User: What is the target, and where does the binder sit?

Advisor: It is an anti-anti-sigma factor from Rhodococcus erythropolis. A small helical binder lies across a largely nonpolar site formed by its loops, strands and a C-terminal helix. Every structure and binding outcome here comes from computation, not experiment.

User: The target sequence is MNLNELDHTAIDFVDPSTQLGPIVDTQGFAAWRIAPSTVLIQVDVDLDKLSAPELRELLNSYAAEWSRVILDLSNSLFVGAVCLELFAELNSRSRAHDFQWSVIGSHPLRRLLRAARAEEEFPVTNSVEGAMRALAEAEKSLEAS

The starting binder, our first parent, is MSRLEIIAELAEETGIKKLSDEKADAFVKQAKKNGIDKDEAKEGLIEILKAAGESESKIYAVLYLISKAIYKFEKEQ

This is the structural model for those sequences.
């Protein structure tokens, strides 16, 4: 039986609550399955030259499984310029593959993007709901093309 | 009052639809005080939010915040 034949564009409320806790819990990163095809990575550390490569490795390790990703950076007190390279890599992945991502940020991330004049290239959302909507909009654009 | 009505009142009282960890913590705490287990709380919230016409994105966001709150409290046990 192929579930994909039953569920093309429909969004069903499949409650992932049967899994208690994050599906990946490493030092500084916790990944939560928040919808059937959507994973939210809660980043609880500053993103700098040391930690950004760890986040990149996490994302690469699950590239075959995680096609819709939300990066929650709202609790990061510092977001270093090295993150711009990671974000550009994620945008490149979205253009080449069935992969969509969005980011939740607060003042530190917005300050970085403003200073880099990259706010339009890397749109920041304010909430989980906003990030979910951004993924849904990206999904619709891809299907229409 | 039915369990669904109690869940609806707790959702209004805590303001969980405004989507914060603090409100999710409050909701889970109050649900427990009212004898409502985690599965009842989640199922009731889904039903209430669907009936109110809330978006799927809102419903998933609420469930995520509730799941985090439940996980936190169970870990503290």
């Amino acid at each position: 039986m192929n579930l994909n034949e039953l569920d093309h564009t429909a969004i069903d409320f499949v409650d992932p609550s049967t899994q208690l806790g994050p599906i990946v819990d490493t030092q500084g990163f916790a990944a939560w399955r928040i919808a059937p095809s959507t994973v939210l990575i809660q980043v609880d550390v500053d993103l700098d030259k040391l930690s950004a490569p760890e986040l990149r490795e996490l994302l690469n390790s699950y590239a075959a499984e995680w096609s819709r990703v939300i990066l929650d950076l709202s609790n990061s007190l510092f977001v270093g310029a090295v993150c711009l390279e990671l974000f550009a890599e994620l945008n490149s992945r979205s253009r080449a593959h069935d992969f969509q991502w969005s980011v939740i940020g607060s003042h530190p991330l917005r300050r970085l993007l403003r200073a880099a004049r990259a706010e339009e290239e890397f749109p920041v959302t304010n909430s989980v709901e906003g990030a979910m909507r951004a993924l849904a909009e990206a999904e619709k654009s891809l299907e229409a093309s | 009052m039915s369990r669904l009505e109690i869940i609806a009142e707790l959702a209004e009282e805590t303001g969980i639809k405004k989507l914060s960890d603090e409100k999710a913590d409050a909701f889970v705490k109050q649900a427990k005080k009212n004898g409502i287990d985690k599965d009842e709380a989640k199922e009731g919230l889904i039903e209430i939010l669907k009936a109110a016409g809330e978006s799927e994105s809102k419903i998933y966001a609420v469930l995520y915040l509730i799941s985090k709150a439940i996980y936190k409290f169970e870990k503290e046990q």

The first mutant is S57G/K68M/Y71F, in the binder's fourth helix. S57 touches target M132, K68 target W32, and Y71 target L20, G21, P22 and W32. What happens?

Advisor: Predicted affinity decreases sharply, and no reliable binding arrangement emerges. Glycine may loosen the helix, while the other changes remove a charge and a hydroxyl near target W32. Their effects cannot be separated.

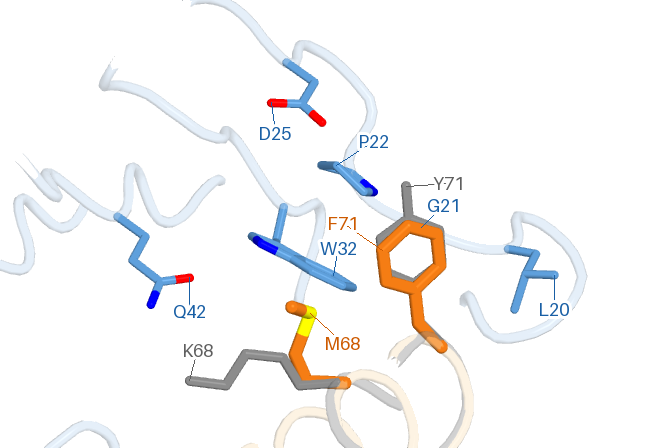
Y71F and K68M overlaid on the parent's pose near target P22 and W32, with old side chains gray, new ones orange and target residues blue. Each close-up shows one of several predicted models, with close polar atoms joined by dashes; the description keeps to bonds found in a majority of the models.

User: What about L19M/A61D/S67G? Loop residue L19 touches target E129, A61 meets target V128 and E129, and S67 grazes target W32.

Advisor: This is expected to reduce affinity greatly. M19 loses contact, and G67 only brushes the target. D61 hydrogen-bonds to the backbone of target E129 but sits near its negative charge, so repulsion probably contributes.

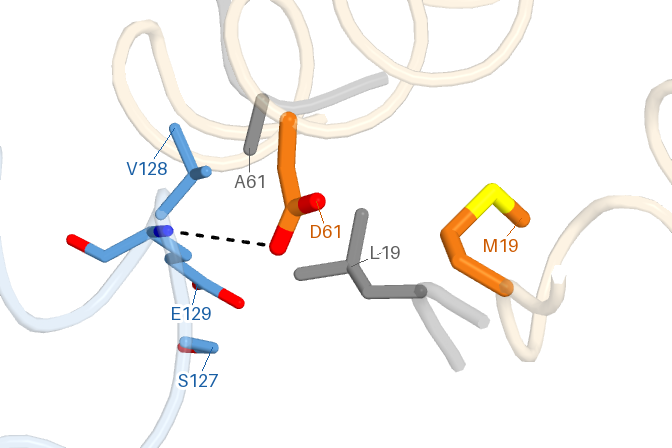
A61D and L19M beside target V128 and E129.

User: And E56K/A61Q? E56 lies against target I11 and F13, and A61 against target V128 and E129.

Advisor: Predicted affinity decreases steeply, leaving the binder's placement uncertain. Glutamine may be too bulky for alanine's spot, though the charge reversal could also matter.

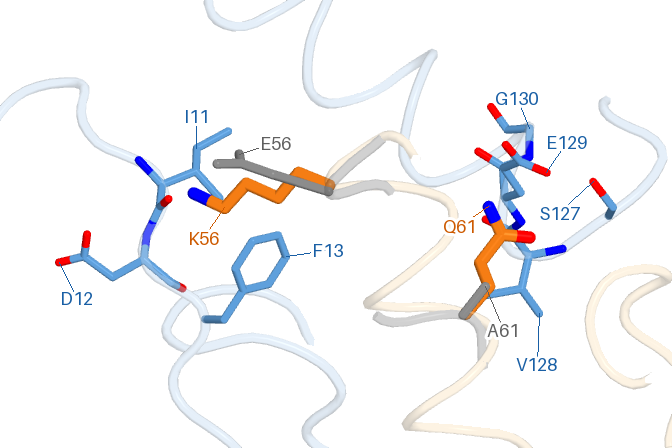
E56K and A61Q superimposed on the parent's pose near target F13, V128 and E129.

User: How does K50L/L63A/K68E fare? K50, in the third helix, touches target F13, L63 skims target D15, and K68 rests on target W32.

Advisor: A large decrease in affinity is predicted, with no dependable pose. Losing both lysines makes the binder more negative, which may suit this acidic target poorly.

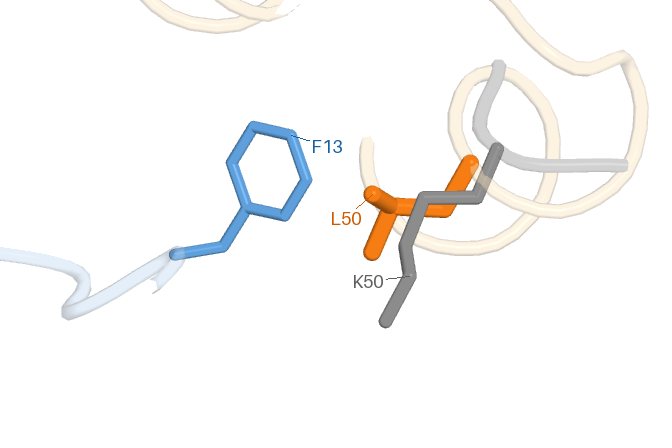
K50L placed on the parent's pose beside target F13.

User: Next is I46V/S57M/Y60F. I46 grazes target D15, S57 touches target M132, and Y60 nestles among target F13, A35, P36 and M132.

Advisor: Predicted affinity decreases substantially. The binder shifts: V46 loses contact, M57 reaches target R133, and F60 meets target P16, I34 and M132. Binder E56, I59 and position 60 all leave target F13, a plausible cause.

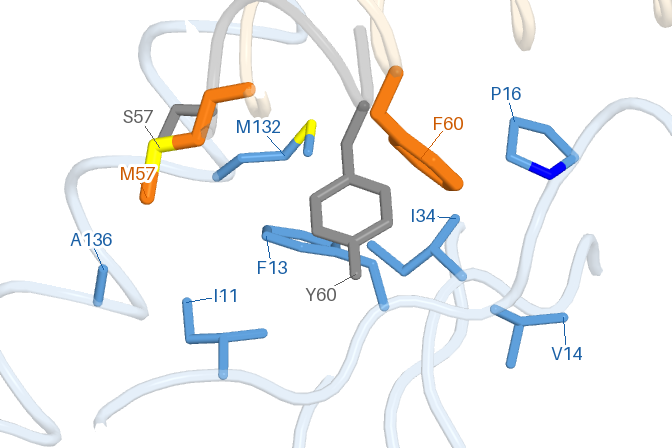
Y60F and S57M among target F13, P16, I34 and M132.

User: What of E56D/S57N/Y60F, where the parent touches target I11, F13, A35, P36 and M132?

Advisor: It is expected to reduce affinity. N57 and F60 keep their partners, but the binder moves, the shorter D56 loses contact and binder I59 leaves target F13. Thinner cover over that ring may be responsible.

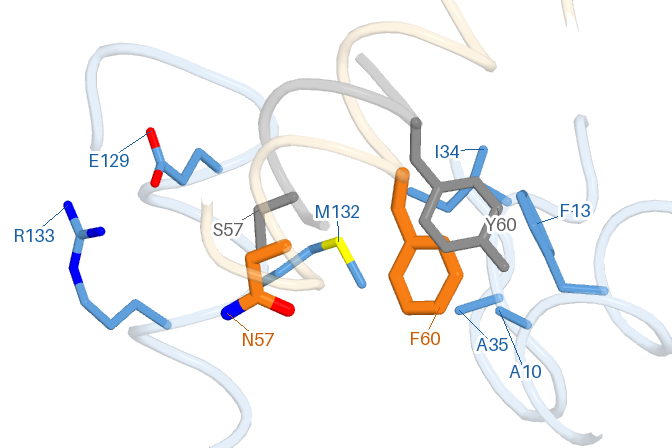
Y60F and S57N near target F13, A35 and M132.

User: And K50M/Y60H/L63T? K50 and Y60 share target F13, while L63 brushes target D15.

Advisor: Predicted affinity decreases. M50 still meets target F13 and T63 grazes target P16, but H60 no longer reaches target P36. A smaller, more polar ring may fill this nonpolar patch less well.

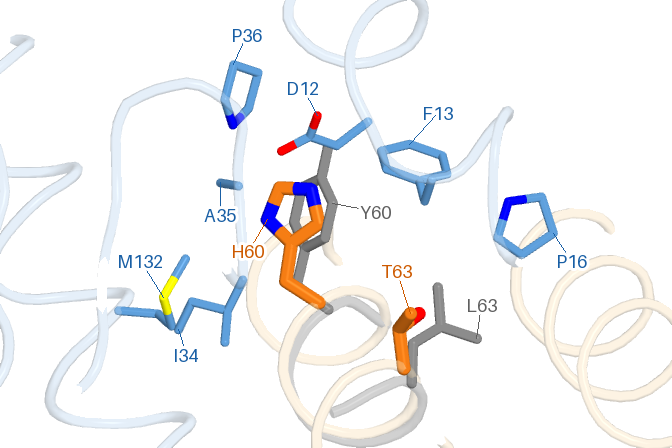
Y60H and L63T near target F13, P16 and P36.

User: What about I59V/K68E? I59 leans on target F13, and K68 on target W32.

Advisor: These changes are expected to reduce affinity severely, and the model finds no convincing pose. Valine has less reach, and glutamate cannot offer the attraction a cation has for a tryptophan ring. Either could contribute.

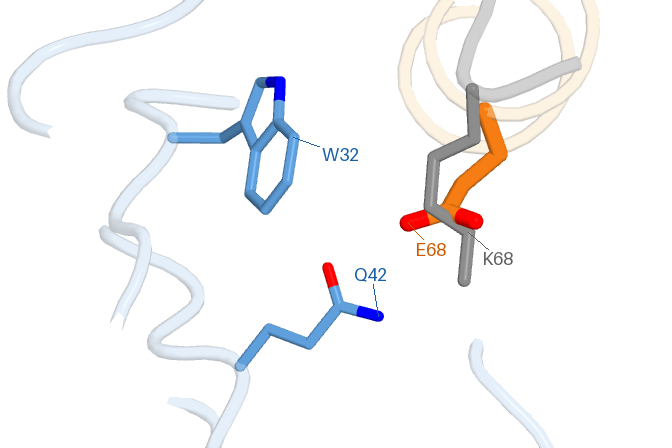
K68E beside target W32 and Q42.

User: How about K42M/E56K? K42, in the third helix, touches target S17, and E56 touches target I11 and F13.

Advisor: Predicted affinity decreases. M42 loses contact and K56 only skims target D12, which may outweigh a new salt bridge from binder K75 to target D25. Since a pose survives E56K here, A61Q looks the likelier disruptor in E56K/A61Q.

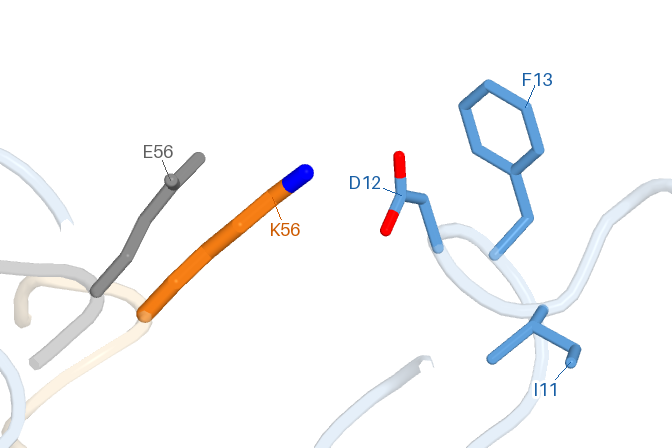
E56K near target I11, D12 and F13.

User: Then E56R/K58E/K68L? These residues respectively touch target I11 and F13, target E129, and target W32.

Advisor: Predicted affinity decreases markedly, without a trustworthy pose. K58E could bring like charges together at target E129, and K68L removes the cation beside target W32.

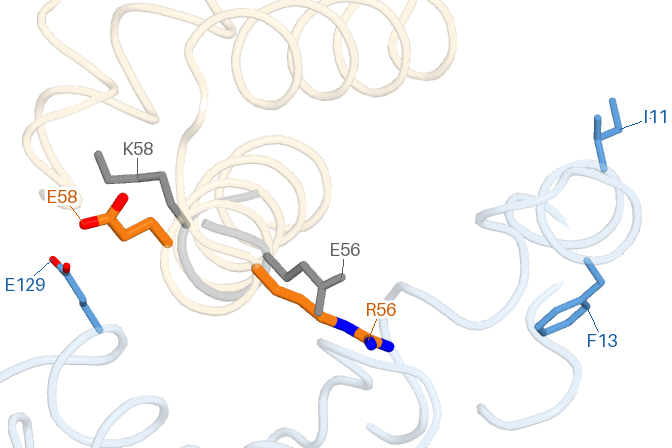
E56R and K58E near target I11, F13 and E129.

User: What does K50Y/Y60L do? Both old residues contact target F13, and Y60 also covers target A35, P36 and M132.

Advisor: Predicted affinity is essentially unchanged. The binder shifts, putting Y50 on target A10 and I11, and L60 on target F13, V14 and M132. New packing may offset what is lost, so a ring at 60 seems dispensable in this combination.

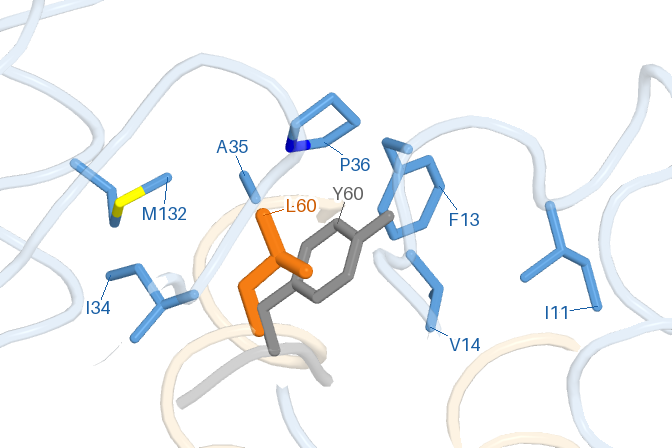
Y60L among target F13, V14 and M132.

User: And E56W/Y60K/A61N, in the stretch touching target I11, F13, A35, P36, V128, E129 and M132?

Advisor: This is expected to reduce affinity drastically, and the binder's position is unresolved. Lysine brings charge into a nonpolar patch, and asparagine may crowd target V128 and E129.

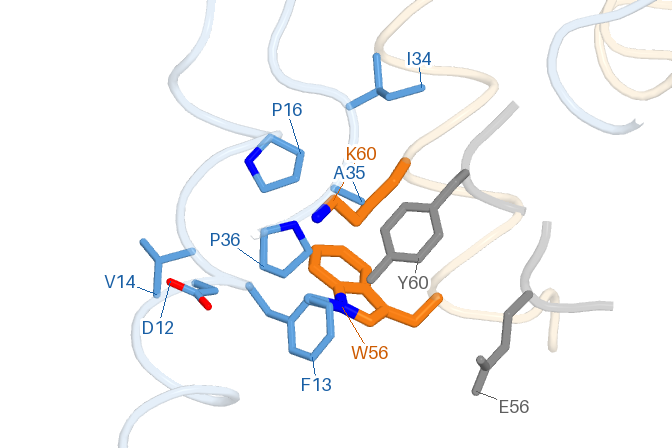
Y60K and E56W near target F13, A35 and P36.

User: What about K50Y/E56W/Y60F? All the old side chains touch target F13.

Advisor: Predicted affinity decreases. In a shifted pose, Y50 grazes target D7, W56 meets target A10, and F60 keeps target A35, P36 and M132. None retains target F13, suggesting that added aromatic bulk cannot replace a good fit there.

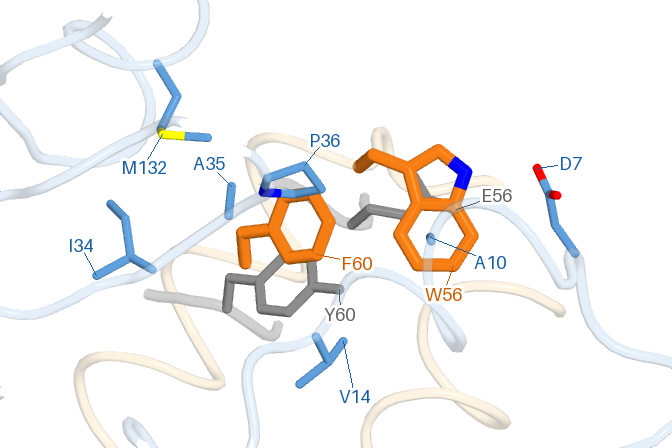
Y60F and E56W near target A10, A35, P36 and M132.

User: And K50R/Y60K, again replacing neighbors of target F13?

Advisor: A large decrease in affinity is expected, with no credible pose. K50R preserves charge, so burying lysine at 60 is the likelier problem, although it is not isolated.

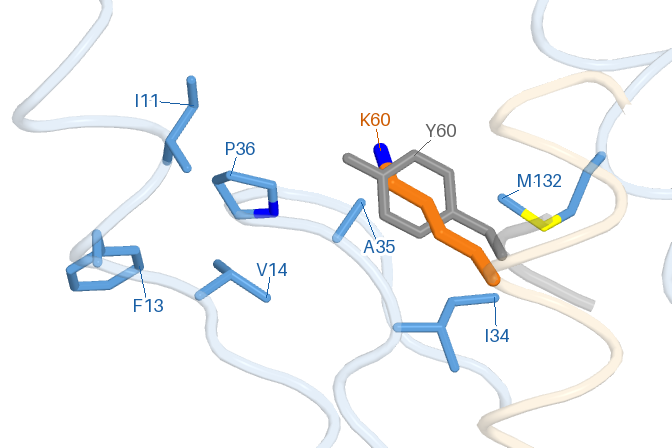
Y60K near target F13, A35, P36 and M132.

User: How does K42M/K68R/Y71H fare? K42 touches target S17, K68 target W32, and Y71 target L20, G21, P22 and W32.

Advisor: It is expected to reduce affinity. M42 meets target P16 and R68 stays on target W32, but H71 keeps only target P22 and W32. The smaller ring probably covers that loop less well.

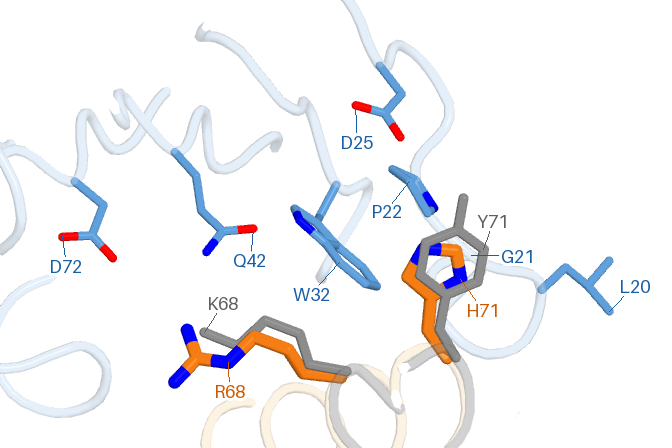
Y71H and K68R near target L20, G21, P22 and W32.

User: What about E43N/S57E/S67T? E43 has no lasting target contact, S57 touches target M132, and S67 brushes target W32.

Advisor: Predicted affinity increases, and this mutant becomes the parent. E57 keeps target M132 and forms a salt bridge with target R133, T67 hydrogen-bonds to target S17, and N43 makes no steady contact. Both polar pairings plausibly help, but neither is tested alone.

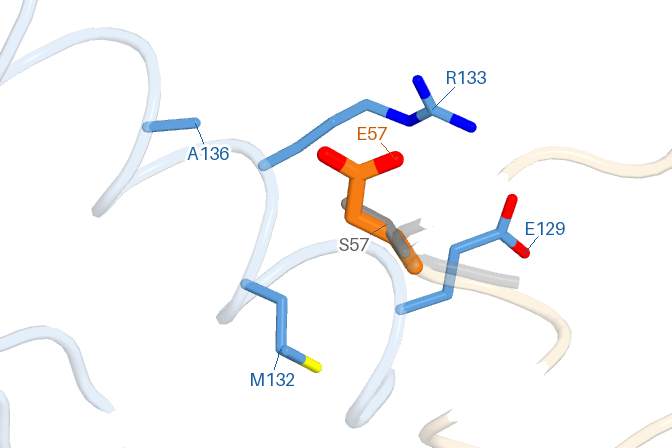
S57E beside target M132 and R133.

User: On that parent, what does L19Q/Y64F do? L19 touches target E129, and Y64 sits among target W32, I34, L40 and V128.

Advisor: It is expected to enhance affinity, and both changes carry forward. Q19 hydrogen-bonds to target E129, F64 keeps the same neighbors, and binder I46 gains target F13. An amide likely suits the carboxylate better than leucine, while phenylalanine may avoid burying a hydroxyl. Their shares are unknown.

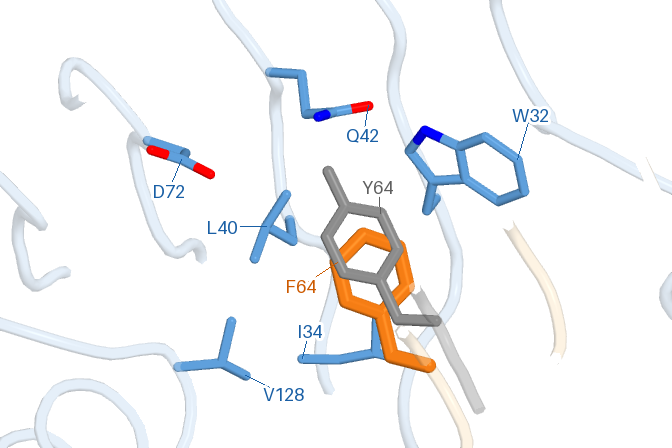
Y64F among target W32, I34, L40 and V128.

User: And A26V/D37T/E47K? A26 in the second helix and D37 in a loop make no steady target contact, while E47 grazes target H8.

Advisor: Predicted affinity stays about level, so the parent remains. None of the new residues holds a target contact, which probably explains the indifference.

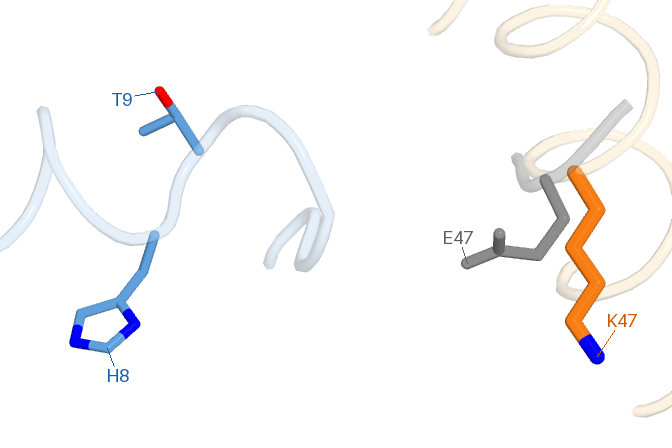
E47K near target H8 and T9.

User: Which design is best overall?

Advisor: The one carrying L19Q/E43N/S57E/Y64F/S67T: MSRLEIIAELAEETGIKKQSDEKADAFVKQAKKNGIDKDEAKNGLIEILKAAGESEEKIYAVLFLITKAIYKFEKEQ

Its predicted affinity is far above the starting binder's, and its interface is confidently modelled. In this model, binder K50 forms a salt bridge with target D12, and binder S55 hydrogen-bonds to target R133. E57 still lies against target R133, but its salt bridge and the T67 hydrogen bond do not appear, so those are less certain.

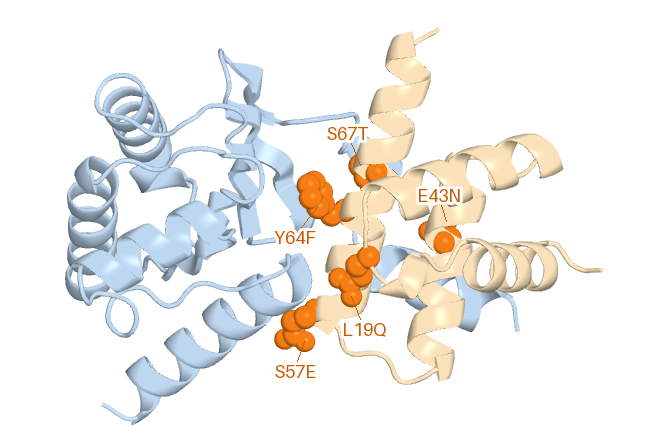
The final complex, with the target pale blue, the binder pale orange and the side chains that differ from the start as orange spheres.

User: What does this target want from a binder?

Advisor: The predictions favor a nonpolar center with matched polar edges, mostly along the binder's fourth helix, though every change came in combination. Target F13 is surrounded by binder I46, K50, E56, I59, Y60 and L63. Position 60 suits tyrosine, or perhaps leucine, 61 a small alanine, and 64 a phenylalanine against target W32, I34, L40 and V128. K68 and Y71 cover target W32. At the edges, the predictions favor glutamate at 57 near target R133, and Q19 and K58 near target E129.

They disfavor lysine at 60, larger polar residues at 61, loss of positive charge at 68, extra acids beside target E129, and changes that uncover target F13.